# Mutating a minibinder against an IraD/Gp25-like protein

Our target is an IraD/Gp25-like domain-containing protein: MQISDVQISFDGDSTELEDIARCVRNIILTPAGTCPLYRDFGISYDSVSHPVQVAMNEVALEIMEKIEKYEPRVDSCEVSFEGTDEVAVMNGSLKAKVVCSLA

We start from this 92-residue minibinder: SLKEYIFDLLFNITIAVVDGSDEETKKYIPILISIAKKYPDEAILEYIAGIFYAIAKNHPSLKEEVKKILKEGEIWKELIKKIPRLRDLVYN

In silico complex, binder last:
Amino acid sequence: MQISDVQISFDGDSTELEDIARCVRNIILTPAGTCPLYRDFGISYDSVSHPVQVAMNEVALEIMEKIEKYEPRVDSCEVSFEGTDEVAVMNGSLKAKVVCSLA
Amino acid sequence: SLKEYIFDLLFNITIAVVDGSDEETKKYIPILISIAKKYPDEAILEYIAGIFYAIAKNHPSLKEEVKKILKEGEIWKELIKKIPRLRDLVYN
């Protein structure tokens, strides 16, 4: 299981929505540890050994936490997934749907 | 473009200050102030103010320095009025 695509929308308005989306996408699509100096940056997937529904919930919480941590222009967000069929999740990648509330 | 370059730099500074030590983070404070003075675009100032908020949140030893910068700088005045988390930081 891993996130391979992200759909981002905003609750609020800003002249810089495209840039915020670019940064949020970078946070979500970067595996933690990819940046040697900043190993916590990105998504760790620490819980993927759990049952699939538990693992998906824990990844969603991690995404929310990391966006809050590394994108100061976002106040909070809500995360859900497309393609929640268990077979599709086990065989491939998830699309994350993220709704960001601006600070 | 120049604005895109600045936003990319600010994203990288955000990562560095969230994950960095107090000592390393302190070195970015004058850099952020310099960018804000040279490029006082509303969106750039808003991003930098957000980075100062992240510094205060992640580095308690630097919180009072950040509060002073935001409170004393005229360029932050309207953003502090506009953004609740900045008001809370500066006045609470």

The site combines target helices, carrying E16, D19, R22, C23, N26 and Y70, with loops carrying Y38, F41, P72 and R73, and a strand bearing D75. The binder's helix 1 makes most of the contacts, joined by helices 3 and 6. All structures and binding effects here are computed, and none has been tested by experiment.

## F11→Q / E46→K

Binder F11, on helix 1, rests against target C23, N26, I27 and F41, while E46, on helix 3, has no lasting contact. With both mutated, predicted affinity increases, and this becomes the running best. Q11 hydrogen-bonds to target N26, and K46 takes over from binder K3 in a salt bridge to target E16. Either polar pairing could explain the gain.

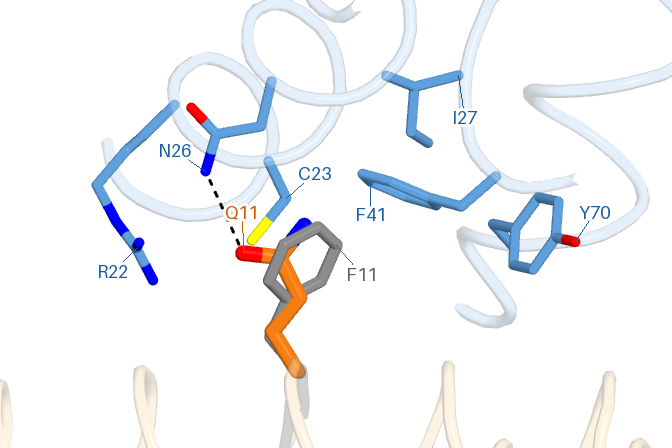
F11→Q, with the old side chain gray, the new one orange, and target R22, C23, N26, I27, F41 and Y70 blue. These views use one predicted model apiece and draw its polar contacts as dashes; the text goes by what most predictions agree on, which may be fewer bonds.

## D8→P / K46→L

Binder D8 and K46 form salt bridges with target R22 and E16, respectively. Predicted affinity is far lower, and we keep neither mutation. The binder has no reliable placement. Both charges are gone, and proline may also distort helix 1.

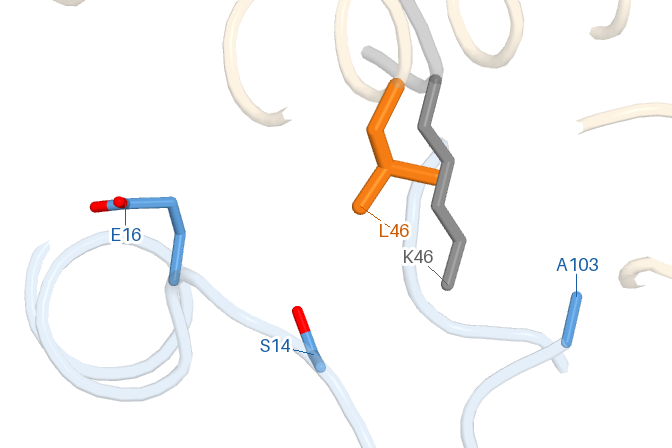
K46→L beside target S14, E16 and A103.

## A43→S / R85→N

Binder A43 touches target E16. On helix 6, R85 pairs with target D75, touches A103 and hydrogen-bonds to the P72 backbone. The variant is predicted to destabilize the complex greatly and is dropped. S43 still meets target E16, but N85 retains only a hydrogen bond to target D75, making arginine's loss the likelier cause.

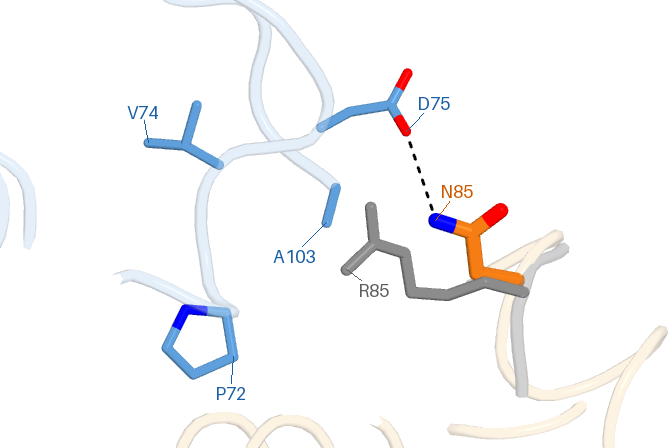
R85→N with target P72, V74, D75 and A103.

## Q11→K / I15→E

Back on helix 1, Q11 contacts target C23 and N26, and I15 nestles among target Y38, F41 and Y70. Predicted affinity decreases sharply, so the running best stands. No dependable binding arrangement emerges. Burying a carboxylate among aromatic rings is probably costly, though the lysine may contribute too.

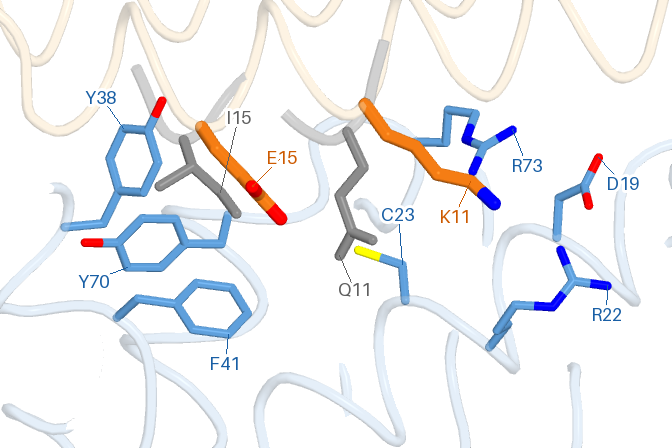
Q11→K / I15→E amid target D19, R22, C23, Y38, F41, Y70 and R73.

## F7→S / I15→F / A16→R

Binder F7 lies against target D19, I15 against the aromatic cluster, and A16 against target Y38. Predicted affinity is lower, and we set the variant aside. S7 hydrogen-bonds to target D19, F15 trades target Y38 and F41 for I27, and R16 only grazes target L37. Binder D19 also loses its packing against target Y38, so leaving that ring uncovered may be the cost.

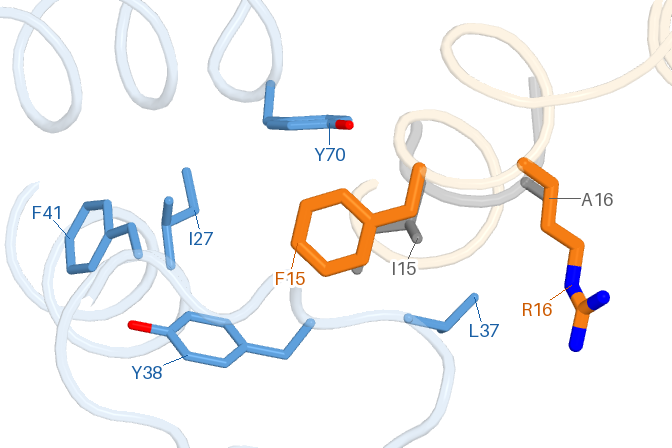
I15→F / A16→R near target I27, L37, Y38, F41 and Y70.

## F7→L

Now F7, the binder ring against target D19, changes alone. The mutation is predicted to be tolerated, with no real gain, so F7 stays. Leucine makes the same contact, suggesting that an aromatic ring is unnecessary here.

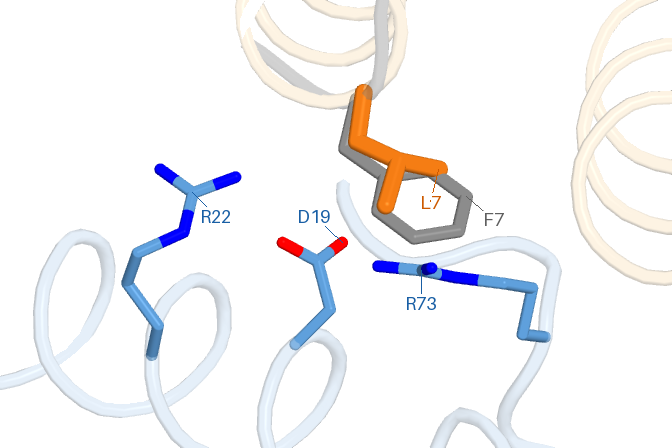
F7→L facing target D19, R22 and R73.

## R85→Q

Next comes a single mutation of binder R85, the partner of target P72, D75 and A103. It is predicted to be severely damaging, and we retain arginine. Glutamine hydrogen-bonds to target D75 but loses the salt bridge and the other contacts. Here the effect is isolated: this position appears to need arginine's charge, its reach, or both.

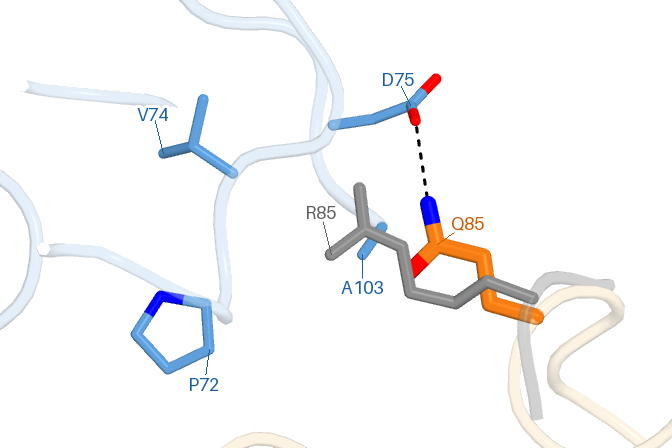
R85→Q alongside target P72, V74, D75 and A103.

## Q11→D / R85→K

Binder Q11 hydrogen-bonds to target N26, and R85 pairs with target D75. Predicted affinity decreases steeply, and both mutations are discarded. The binder's position becomes uncertain. Aspartate may be too short to replace glutamine, and lysine, though positive, lacks arginine's broad hydrogen-bonding group. We cannot separate the two effects.

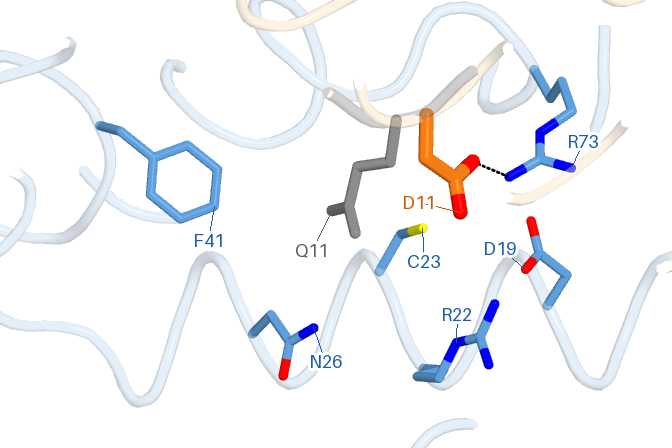
Q11→D among target D19, R22, C23, N26, F41 and R73.

## F7→W / K46→L

Here the binder's F7 touches target D19, while its K46 bridges to target E16. Predicted affinity is much lower, leaving the running best unchanged. There is no trustworthy arrangement to inspect. Both variants containing K46→L fare this way, which hints that the salt bridge matters, although tryptophan's bulk could also interfere.

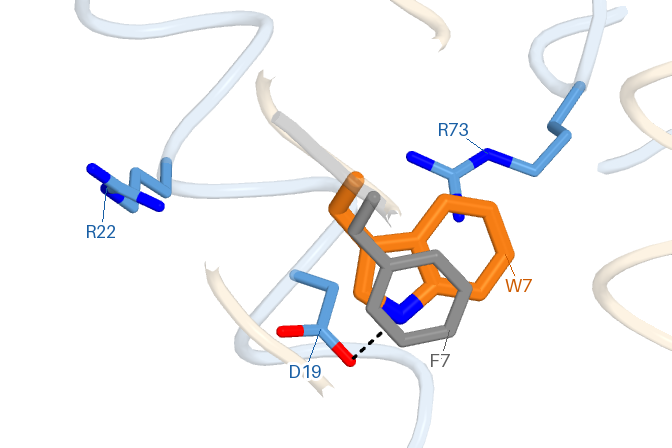
F7→W next to target D19, R22 and R73.

## F7→N / G50→L / I75→E

Binder F7 sits on target D19, G50 on helix 3 just brushes target P72, and I75 on helix 5 has no stable contact. Together the mutations are predicted to stabilize the complex, and all three carry forward. N7 hydrogen-bonds to target R73 and the D19 backbone, L50 lies across target P72, R73 and A103, and binder E75 stays uninvolved. Leucine plausibly fills space that glycine leaves empty, but no mutation here is tested alone.

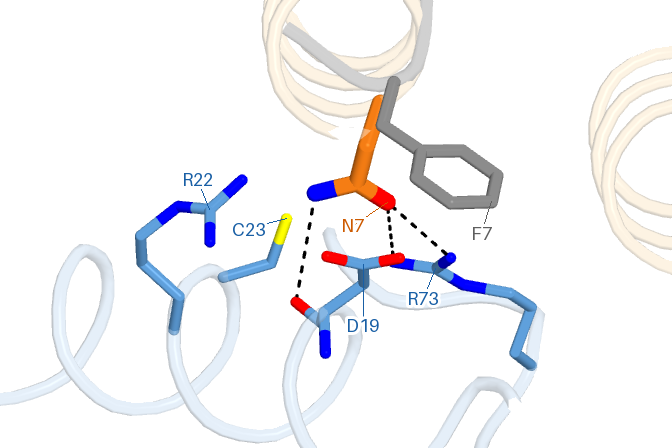
F7→N with target D19, R22, C23 and R73.

## N7→F / L79→F / D88→N

Binder N7 makes those hydrogen bonds, whereas L79 and D88, on helices 5 and 6, have no regular target partner. Predicted affinity is about the same, so we keep the running best. F7 merely rests on target D19, while binder R85 gains hydrogen bonds to the target backbone at P72 and V74. Asparagine's bonds seem dispensable, or their loss is offset.

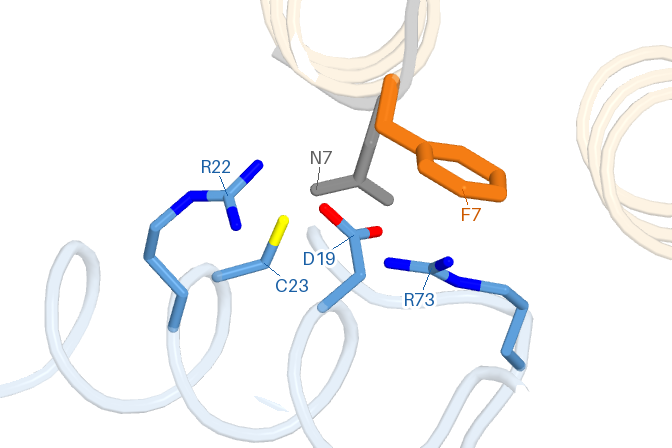
N7→F beside target D19, R22, C23 and R73.

## T14→V / A43→K

Binder T14 leans on target Y70 and P72, and A43 on target E16. The pair is predicted to be neutral and is not adopted. V14 preserves both contacts, suggesting that threonine's branched shape matters more than its hydroxyl. K43 hardly reaches target E16, a reminder that nearby opposite charges need not pair.

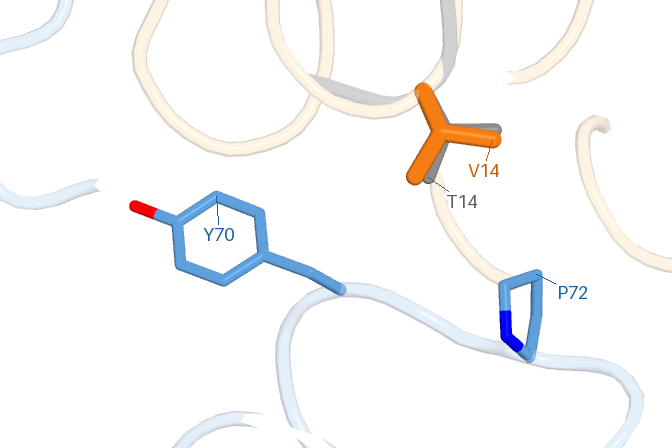
T14→V against target Y70 and P72.

## I15→A / L50→I / R85→M

Binder I15 meets the target's aromatic cluster, L50 its P72, R73 and A103, and R85 its D75 and A103. This combination is predicted to be highly damaging and goes no further. The modelled binder finds no convincing position. Reduced packing at 15 and lost charge at 85 are plausible causes, while the role of I50 is unknown.

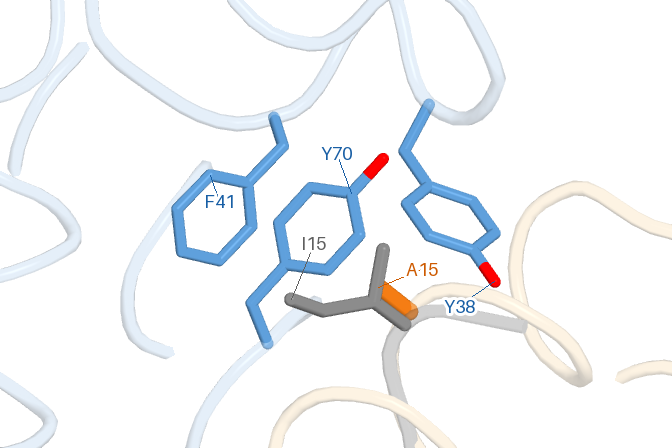
I15→A facing target Y38, F41 and Y70.

## T14→R / V18→A

On helix 1, T14 contacts target Y70 and P72, and V18 contacts target K69 and Y70. We find far lower predicted affinity and keep the old residues. Both replacements maintain those contacts, and R14 adds a hydrogen bond to the target K69 backbone. However, binder N7 and Q11 lose hydrogen bonds to target D19, C23 and N26, perhaps because the helix shifts.

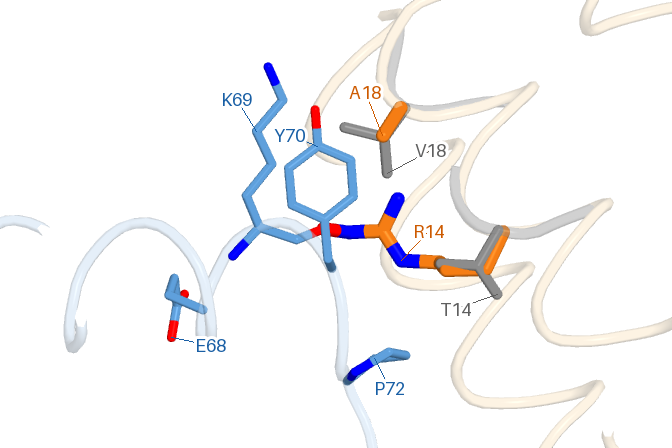
T14→R / V18→A near target E68, K69, Y70 and P72.

## N12→P

Binder N12 lies in helix 1 without any persistent target contact. With proline, predicted affinity is higher, giving a new running best. P12 has no steady partner either. Binder R85 regains its hydrogen bond to the target P72 backbone, but T14 and L50 lose some packing, and E4 approaches the target's like-charged E18 and D19. The contacts do not explain this gain, and proline usually disrupts helices.

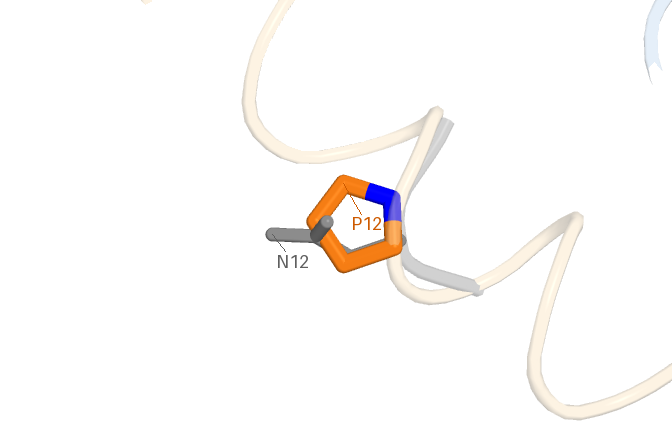
N12→P, with no target residue close enough to be drawn.

## Q11→S / D19→P / L50→F

Binder Q11 hydrogen-bonds to target C23 and N26, and L50 covers target P72 and R73. The binder's own D19 touches target Y38, hydrogen-bonds to Y70 and pairs with K69. These mutations are predicted to destabilize the complex strongly and are left behind. F50 adds contact with target A103, but S11 scarcely reaches target C23, and P19 keeps only target Y38. Lost polar bonds along helix 1 are a likely cause.

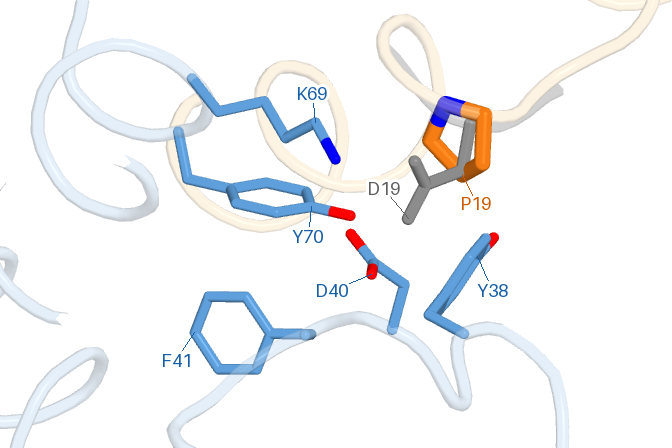
Binder D19→P among target Y38, D40, F41, K69 and Y70.

## What this target wants

The overall best carries F7→N / F11→Q / N12→P / E46→K / G50→L / I75→E, and its predicted affinity is far higher than the starting design's: SLKEYINDLLQPITIAVVDGSDEETKKYIPILISIAKKYPDEAILKYIALIFYAIAKNHPSLKEEVKKILKEGEEWKELIKKIPRLRDLVYN

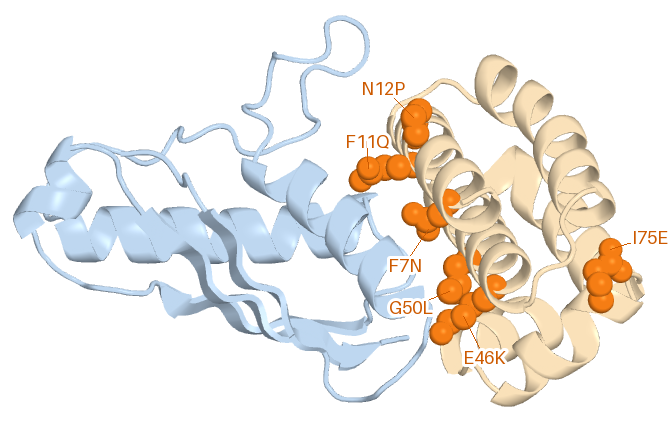
The final complex, with the target pale blue, the binder pale orange and the mutated side chains as orange spheres.

The predictions favor a helix 1 that mixes packing with polar bonds: isoleucine at binder position 15 against target Y38, F41 and Y70, compact branched residues at 14 and 18, and glutamine at 11 reaching target C23 and N26. On helix 3, they favor leucine at 50 over target P72 and R73.

Around this core, they favor complementary charges, with binder D8, D19, K46 and R85 meeting target R22, K69, E16 and D75, respectively. Arginine at 85 has the clearest support, since the other preferences rest on combined mutations. Binder position 7 accepts asparagine, leucine or phenylalanine, and proline's predicted benefit at 12 offers no general rule.

Above all, the predictions argue against replacing binder R85. More tentatively, they disfavor charge at 11 or 15, smaller side chains at either, bulk at 14, and removal of the other salt bridges.